# An antibody Fv against *Rickettsia bellii* FabZ

The starting design was an antibody Fv that sat across strands and loops of 3-hydroxyacyl-[acyl-carrier-protein] dehydratase FabZ from *Rickettsia bellii*. All structures and binding effects described here were computed rather than measured.

Target: MTIDITEIMDLIPHRYPFLLVDKVVEIDPNKSITGIKNVTVNEPQFTGHFPARPVMPGVLMVEAMTQLAAILVAKSLGSTKNKEVFLMAIENSKFRKVVQPGDTMHIHATIDQQRANVWKFSSTVKVDGEMAAESKFTAMIKDKS

Starting design: VH: QVQLQQSDAELVKPGASVKISCKASGYALNIYLVHWVKQKPEQGLEWIGYILQLFDIIKYNEKFKGKATLTADKSSSTAYMQLNSLTSEDSAVYFCKMKSFHYWGQGTTLTVSS VL: DIVMTQSQKFMSTSLGNRVSVTCKASQNINNYVAWFQQKPGQSPKTLIYSANTRFSGVPDRFTGSGSGTDFTLTINNVQSEDLAEYFCQQSSSYPDTFGGGTKLEIK

Backbone model:
């Protein structure tokens, strides 16, 4: 149940330069998802973060987590065309390892709770088998008009 | 083609422990959920739990907490399930499976007999 | 826990016939159902996932249908190699649970 970039682009609206998730490795609908973000030197954030030393911004690691969770929501609902996902809260974020060009972020997200249109998640990022980031966040799912 | 190769059948005495292995060919196990399932002829199939080694996540069916311990080898494509304090109720065929690829191991028969 | 009920434990049919194996969930599970075939002495094999998606290499004569609580595996043009037990499984919520199985006999 691998999901490639072309299907990811069908599932979520994000595009270059803000689309971060490269691939879904495994998805268990209504439960969990694992994905990959390859960090490369030609990404636009590295022109400013930082010019002398490229470092993946922690907030963009959280953004990658939330994009992966949005893919999980889309597949869990069975139909993606009439839904939007809005991020409502980010909680308990921790950044434990510097991530830089050449690293692969392995991202896992789980649904902690779902109640009506509000979904709560836990997510972690691993690089070279080590914890790089973790966060919890809440999303609200709305119908498109 | 992925194959999940499980360890050989076991005949053990009550009260003992056993460790069943599940090895993948062609894939690293550590980034995928490795599920374990128990099958008895009269009780059917029961989900035991899964391990996701890379993220240090282990999920158990409540019925098997304390009975089963799931681990994996960081340096190999091998997952393990240890069953403790064995009784005749633990006699069954045990499978590992990878849901992502819809593959099941060949099964490991455990017979607990005095 | 979500109970998956396969009301028919045994079914008998003839070559070329059409059979339907049913599975009922104790609550709404959307389409989070898989179907497995298990021949004697073998491990289960996945036939259908997500209620109606055939796994790679599964013959077209196997089809899955249903959503919510009622699910059906249909075998068209039954062949001799279809002699097996068939199980449904839900994966909507933990713990994952299985139906009791339906044994298909071919006269």
């Amino acid at each position: 149940m691998t999901i490639d970039i072309t299907e990811i682009m069908d599932l979520i609206p994000h595009r270059y330069p803000f689309l971060l998730v490269d691939k879904v490795v495994e998805i268990d609908p209504n439960k969990s998802i694992t994905g990959i973000k390859n960090v490369t030197v030609n990404e636009p954030q590295f022109t400013g973060h930082f010019p002398a030393r490229p470092v993946m911004p922690g907030v963009l690691m959280v953004e990658a987590m939330t994009q992966l969770a949005a893919i999980l929501v889309a597949k869990s609902l069975g139909s993606t065309k009439n839904k939007e996902v809005f991020l409502m809260a980010i909680e308990n974020s921790k950044f434990r390892k510097v991530v830089q060009p050449g690293d692969t972020m392995h991202i896992h997200a789980t649904i902690d709770q779902q109640r009506a249109n509000v979904w709560k998640f836990s997510s972690t990022v691993k690089v070279d088998g080590e914890m790089a980031a973790e966060s919890k966040f809440t999303a609200m799912i709305k119908d498109k008009s | 083609q992925v194959q999940l190769q499980q360890s050989d059948a076991e005949l053990v005495k009550p009260g003992a422990s056993v460790k069943i292995s599940c090895k993948a060919s062609g894939y690293a196990l550590n980034i995928y959920l490795v599920h374990w399932v128990k099958q008895k002829p009269e009780q059917g199939l029961e989900w035991i739990g899964y391990i996701l080694q890379l993220f240090d996540i282990i999920k158990y069916n409540e019925k098997f907490k304390g009975k089963a311990t799931l681990t994996a080898d960081k340096s190999s494509s091998t997952a393990y399930m240890q069953l403790n304090s064995l009784t005749s109720e633990d006699s069954a065929v045990y499978f590992c499976k990878m849901k992502s690829f819809h593959y099941w191991g060949q099964g490991t028969t455990l017979t607990v007999s005095s | 826990d979500i109970v998956m009920t396969q009301s028919q434990k045994f079914m008998s049919t003839s070559l070329g016939n059409r059979v339907s194996v049913t599975c009922k969930a104790s609550q709404n599970i959307n389409n989070y159902v898989a179907w497995f075939q298990q021949k004697p002495g073998q491990s289960p094999k996945t036939l259908i996932y997500s209620a109606n998606t055939r796994f790679s290499g599964v013959p077209d004569r196997f089809t899955g249908s249903g959503s919510g609580t009622d699910f059906t595996l249909t075998i068209n043009n039954v062949q001799s190699e279809d002699l097996a037990e068939y199980f449904c499984q839900q994966s909507s919520s933990y713990p994952d649970t299985f139906g009791g199985g339906t044994k298909l006999e071919i006269k």

Binder residues carry H: (heavy) or L: (light), and target residues have no prefix. Numbering is sequential along each chain and follows no antibody scheme.

CDR-H2 lay over the target's strands, with H:F55 against H106, I107, H108, T124 and K126. CDR-H1 and CDR-H3 met the strand bearing V25, E26 and D28, while the light chain covered P29 through K31 and reached M1 and S76. Each design was made from, and compared with, the best so far, called the reference.

## 1. H:S100I + L:S91V

With H:S100I + L:S91V, the Fv was predicted to bind much more weakly. Both CDR3 positions kept their backbone hydrogen bonds, to M1 and K31 respectively, and the isoleucine added packing against M1. However, H:I31 lost its packing against V25, as did H:Y32 against E26, suggesting that the branched side chains shifted the fit.

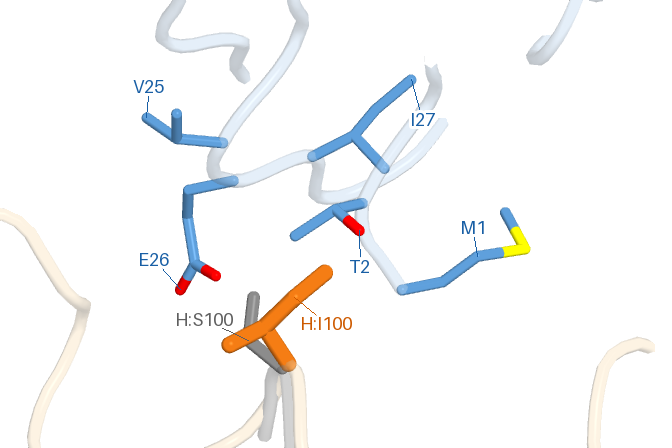
H:S100I near M1, V25 and E26, with the old side chain gray, the new one orange and target residues blue. Throughout, dashed lines are the polar contacts of just the one model drawn; the text counts only contacts that most of the models share.

## 2. H:K99Y + L:Y94E

H:K99Y + L:Y94E was also predicted to bind far more weakly. In the reference, H:K99 formed a salt bridge with D28 and L:Y94 rested against K31. Removing the charge and the ring may have undermined both contacts, but the variant could not be placed reliably.

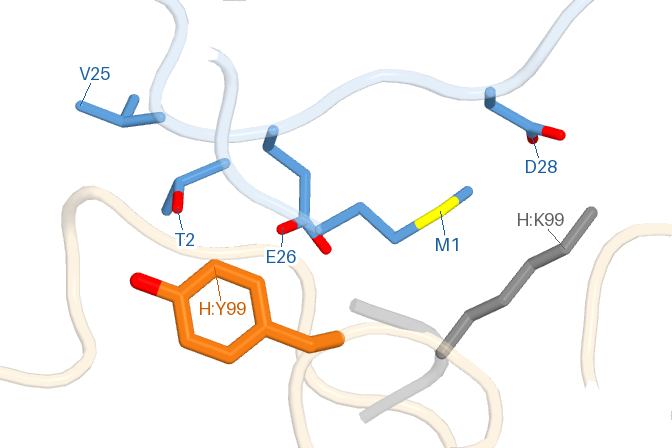
H:K99Y beside target M1, E26 and D28.

## 3. H:D56Y + L:S91Y

Much weaker binding was predicted for H:D56Y + L:S91Y. The aspartate had paired with K126, and the serine backbone had hydrogen-bonded to K31. No dependable pose emerged, leaving a lost salt bridge and crowding in CDR-L3 as possible causes.

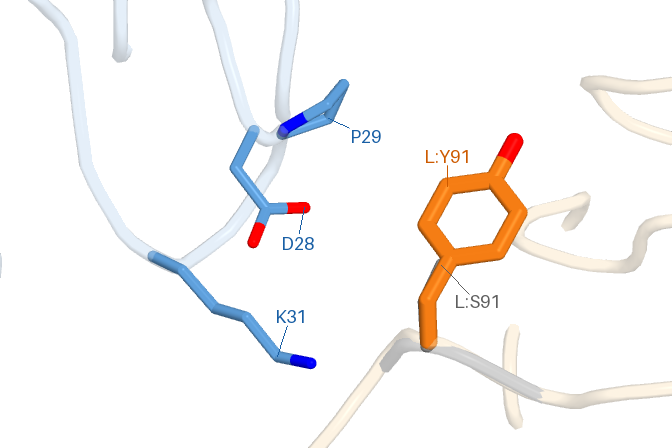
L:S91Y laid onto the earlier design's pose, near D28, P29 and K31.

## 4. H:L33S + L:Y94W

The design carrying H:L33S + L:Y94W was predicted to bind more tightly and became the reference. In CDR-H1, serine kept the backbone hydrogen bond to E26 and replaced leucine's packing with a further hydrogen bond, plausibly a better match for a carboxylate. Tryptophan lay against K31 as tyrosine had. Either edit could have supplied the gain.

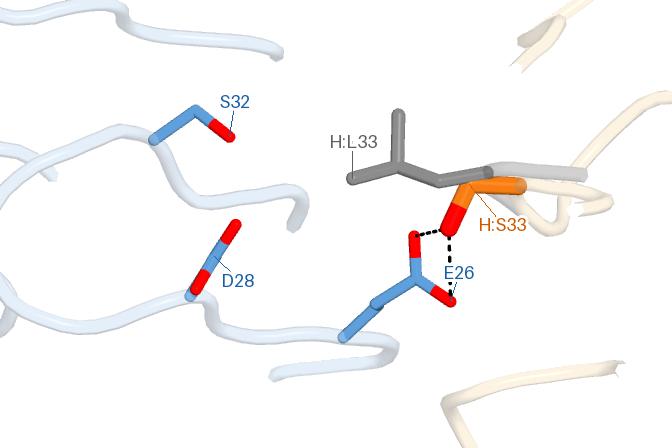
H:L33S with target E26, D28 and S32.

## 5. H:F55L + H:S100K

Predicted binding fell sharply with H:F55L + H:S100K. H:F55 had covered T34, H106, I107, H108, T124 and K126, while H:S100 had hydrogen-bonded to E26. Leucine offers less surface than a phenyl ring, and lysine needs more room than serine, but the variant's placement was too uncertain to confirm either explanation.

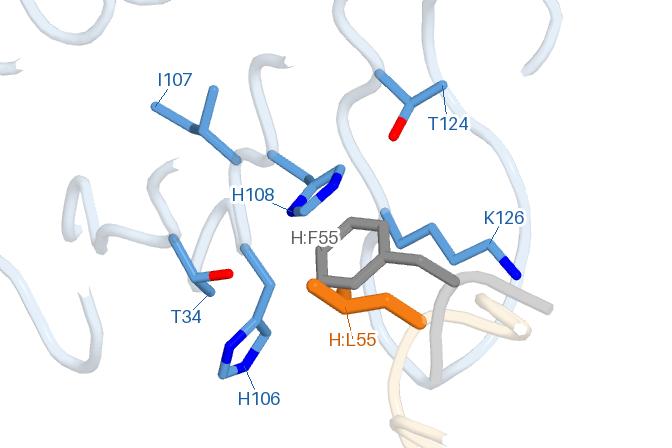
H:F55L among T34, H106, H108, T124 and K126.

## 6. H:I31L + L:S92T

H:I31L + L:S92T was predicted to bind more weakly. Leucine, like isoleucine, only grazed V25 and H106, and threonine preserved the CDR-L3 backbone hydrogen bond to N30. The contacts did not explain the decline.

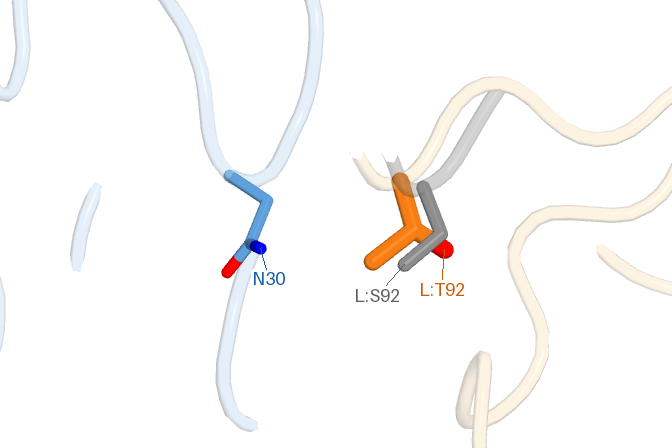
L:S92T next to target N30.

## 7. H:L52Y + H:K99W

Combining H:L52Y + H:K99W weakened predicted binding. In CDR-H2, tyrosine retained the H108 contact and added packing and a hydrogen bond with T34. Tryptophan leaned on E26 in place of lysine's salt bridge to D28, and H:S100 lost its hydrogen bond to E26. The CDR-H3 losses may have outweighed the new contacts.

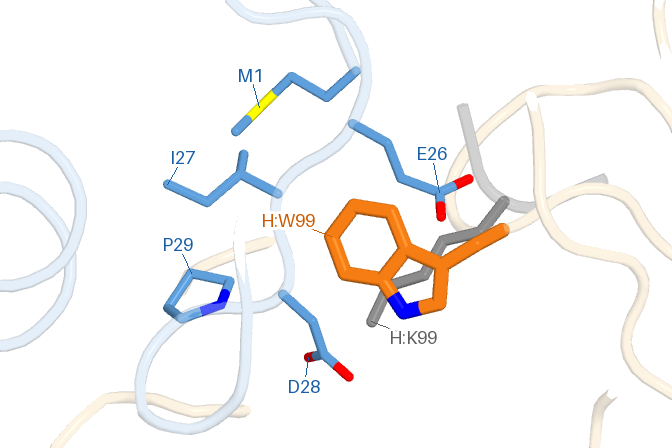
H:K99W near M1, E26, D28 and P29.

## 8. H:K99L + L:N31I

After H:K99L + L:N31I, the Fv was predicted to bind more tightly, and both edits were carried forward. Leucine gave up the D28 salt bridge but packed against E26 and D28, while H:S100 gained a hydrogen bond to the V25 backbone. The charge thus seemed dispensable when the loop fitted well. L:N31I made no lasting target contact before or after, although an indirect contribution remained possible.

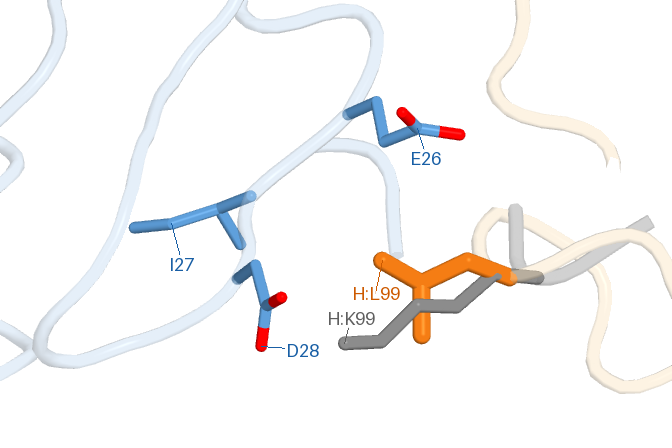
H:K99L alongside E26, I27 and D28.

## 9. H:I31L + H:F55L

The pair H:I31L + H:F55L was predicted to bind far more weakly. H:I31 had only brushed V25 and H106, whereas H:F55 had been central to the strand patch. Loss of the ring was the likelier cause, though no trustworthy pose was obtained and H:I31L had also featured in design 6.

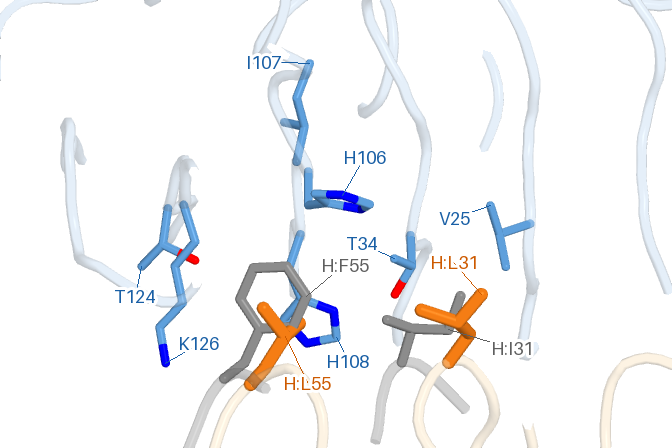
H:F55L and H:I31L with V25, T34, H106, H108 and K126.

## 10. H:L52S + H:L99W

A large loss of predicted affinity followed H:L52S + H:L99W. The short serine no longer reached H108, and nearby H:F55 lost its packing against T124. Tryptophan hydrogen-bonded to D28 but lacked leucine's packing against E26 and D28. Both heavy-chain loops therefore appeared to fit less closely.

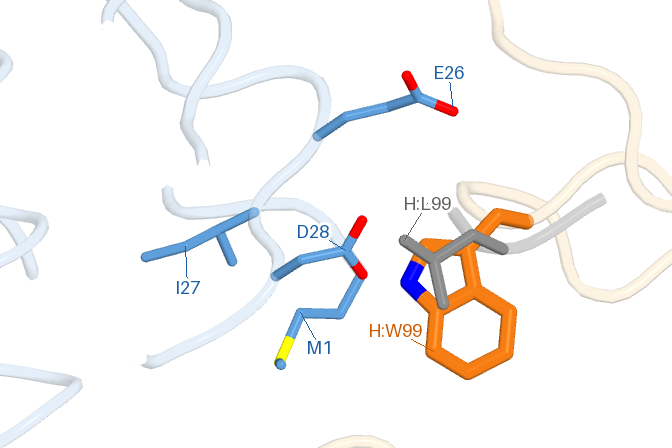
H:L99W beside M1, E26, I27 and D28.

## 11. L:Y49W + L:W94Y

L:Y49W + L:W94Y was predicted to bind about as tightly as the reference, which was retained. The framework tryptophan touched P29 as well as M1, and the restored CDR-L3 tyrosine still lay against K31. Either ring seemed acceptable at each position, unless opposing effects cancelled.

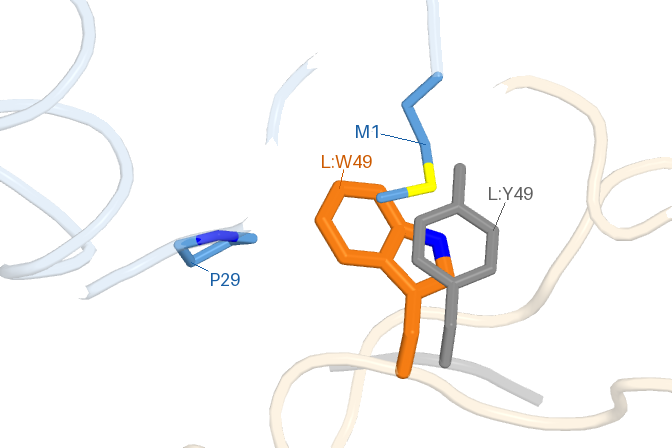
L:Y49W with target M1 and P29.

## 12. L:Y32H + L:F55V

Tighter binding was predicted for L:Y32H + L:F55V, making it the reference. In CDR-L1, histidine preserved tyrosine's packing against P29, N30 and S76 and its hydrogen bond to the S76 backbone. Neither residue at the CDR-L2 position held a steady target contact. Elsewhere, H:L99 gained a backbone-to-backbone hydrogen bond with M1, and L:S92 a further hydrogen bond to N30. One or both smaller side chains may have let the Fv settle differently.

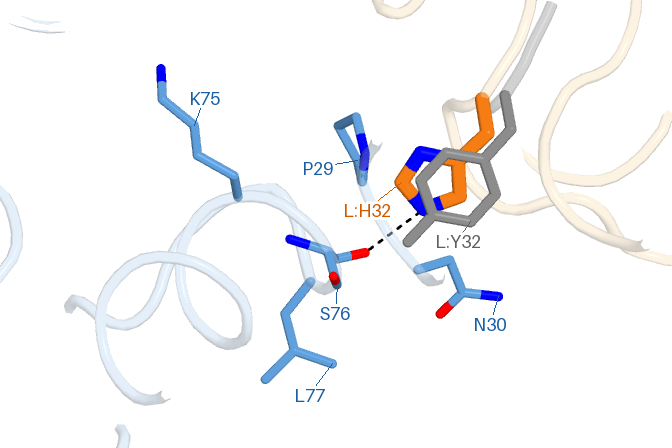
L:Y32H among P29, N30, K75, S76 and L77.

## 13. H:F55N + L:S93Y

With H:F55N + L:S93Y, the design was predicted to bind much more weakly. Asparagine hydrogen-bonded to T124 but kept only H108 from phenylalanine's broad packing. The CDR-L3 tyrosine merely skimmed N30 and K31, and L:S92 lost its added bond to N30. A polar contact apparently could not replace the ring's coverage.

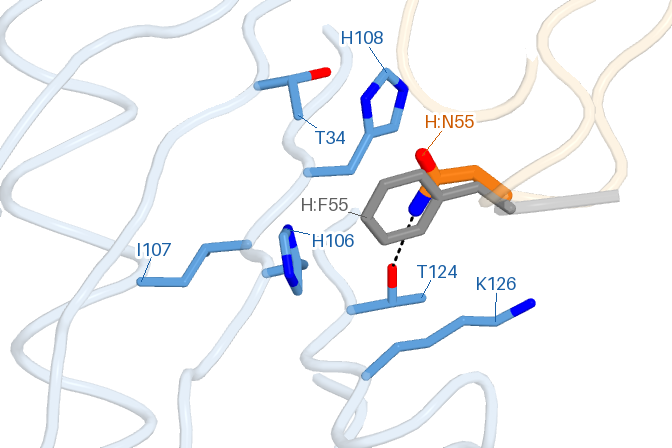
H:F55N near T34, H108, T124 and K126.

## 14. H:F55L + L:Y49D

H:F55L + L:Y49D greatly weakened predicted binding. Leucine packed against only H108 and K126, while H:L52 lost its H108 packing and H:L54 its packing and backbone bond with K126. This suggested that the phenyl ring helped seat its neighbours. The aspartate scarcely reached M1, where tyrosine had packed, although H:S100 gained a hydrogen bond to the M1 backbone.

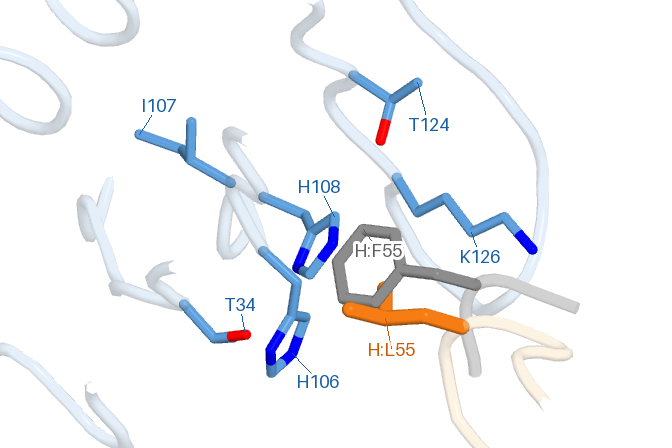
H:F55L with target H106, H108, T124 and K126.

## 15. H:I31F + H:L99F

The Fv bearing H:I31F + H:L99F was predicted to bind more weakly. H:F31 packed against H106 instead of V25. H:F99 rested on M1, E26 and D28 but lacked the backbone hydrogen bond to M1, and H:L54 lost its packing against K126. The larger rings may have displaced the heavy-chain loops.

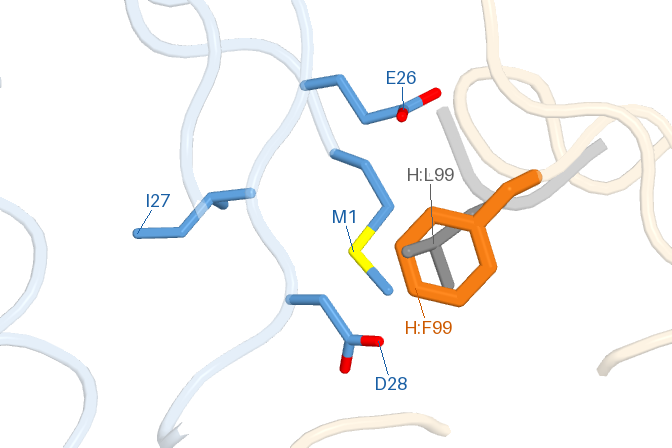
H:L99F next to M1, E26, I27 and D28.

## The final design

Design 12 was the best overall and was predicted to bind far more tightly than the start. It carried H:L33S + H:K99L + L:N31I + L:Y32H + L:F55V + L:Y94W, and its interface was modelled with confidence.

Final design: VH: QVQLQQSDAELVKPGASVKISCKASGYALNIYSVHWVKQKPEQGLEWIGYILQLFDIIKYNEKFKGKATLTADKSSSTAYMQLNSLTSEDSAVYFCKMLSFHYWGQGTTLTVSS VL: DIVMTQSQKFMSTSLGNRVSVTCKASQNINIHVAWFQQKPGQSPKTLIYSANTRVSGVPDRFTGSGSGTDFTLTINNVQSEDLAEYFCQQSSSWPDTFGGGTKLEIK

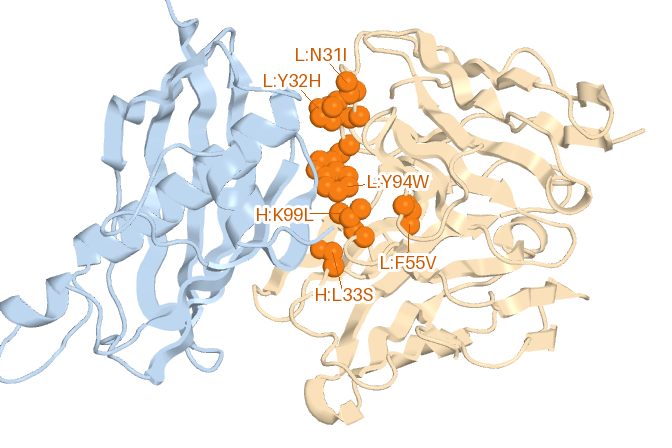
The final complex, with the target pale blue, the binder pale orange and side chains that differ from the start as orange spheres.

## What the target wanted from a binder

The predictions most consistently favored phenylalanine at H:55, spread over the strand surface around H106, H108 and T124. It was supported by aliphatic H:L52, H:L54 and H:I57, and by acidic H:D56 opposite K126. Along the acidic strand, they favored small hydrogen-bonding serines at H:33 and H:100 facing E26, with leucine at H:99. In the light chain, the preferred arrangement placed histidine at L:32 near N30 and S76, aromatic rings at L:49 and L:94 against M1 and K31, serines at L:91 and L:92, and L:D96 opposite K31.

Designs that replaced H:F55, put an aromatic ring at H:99, or enlarged H:S100 or L:S91 were all predicted to bind more weakly. Because edits always came in pairs, these position-by-position preferences remained inferences. Overall, the predictions favored keeping the CDR-H2 packing intact and avoiding extra bulk beside E26 and D28.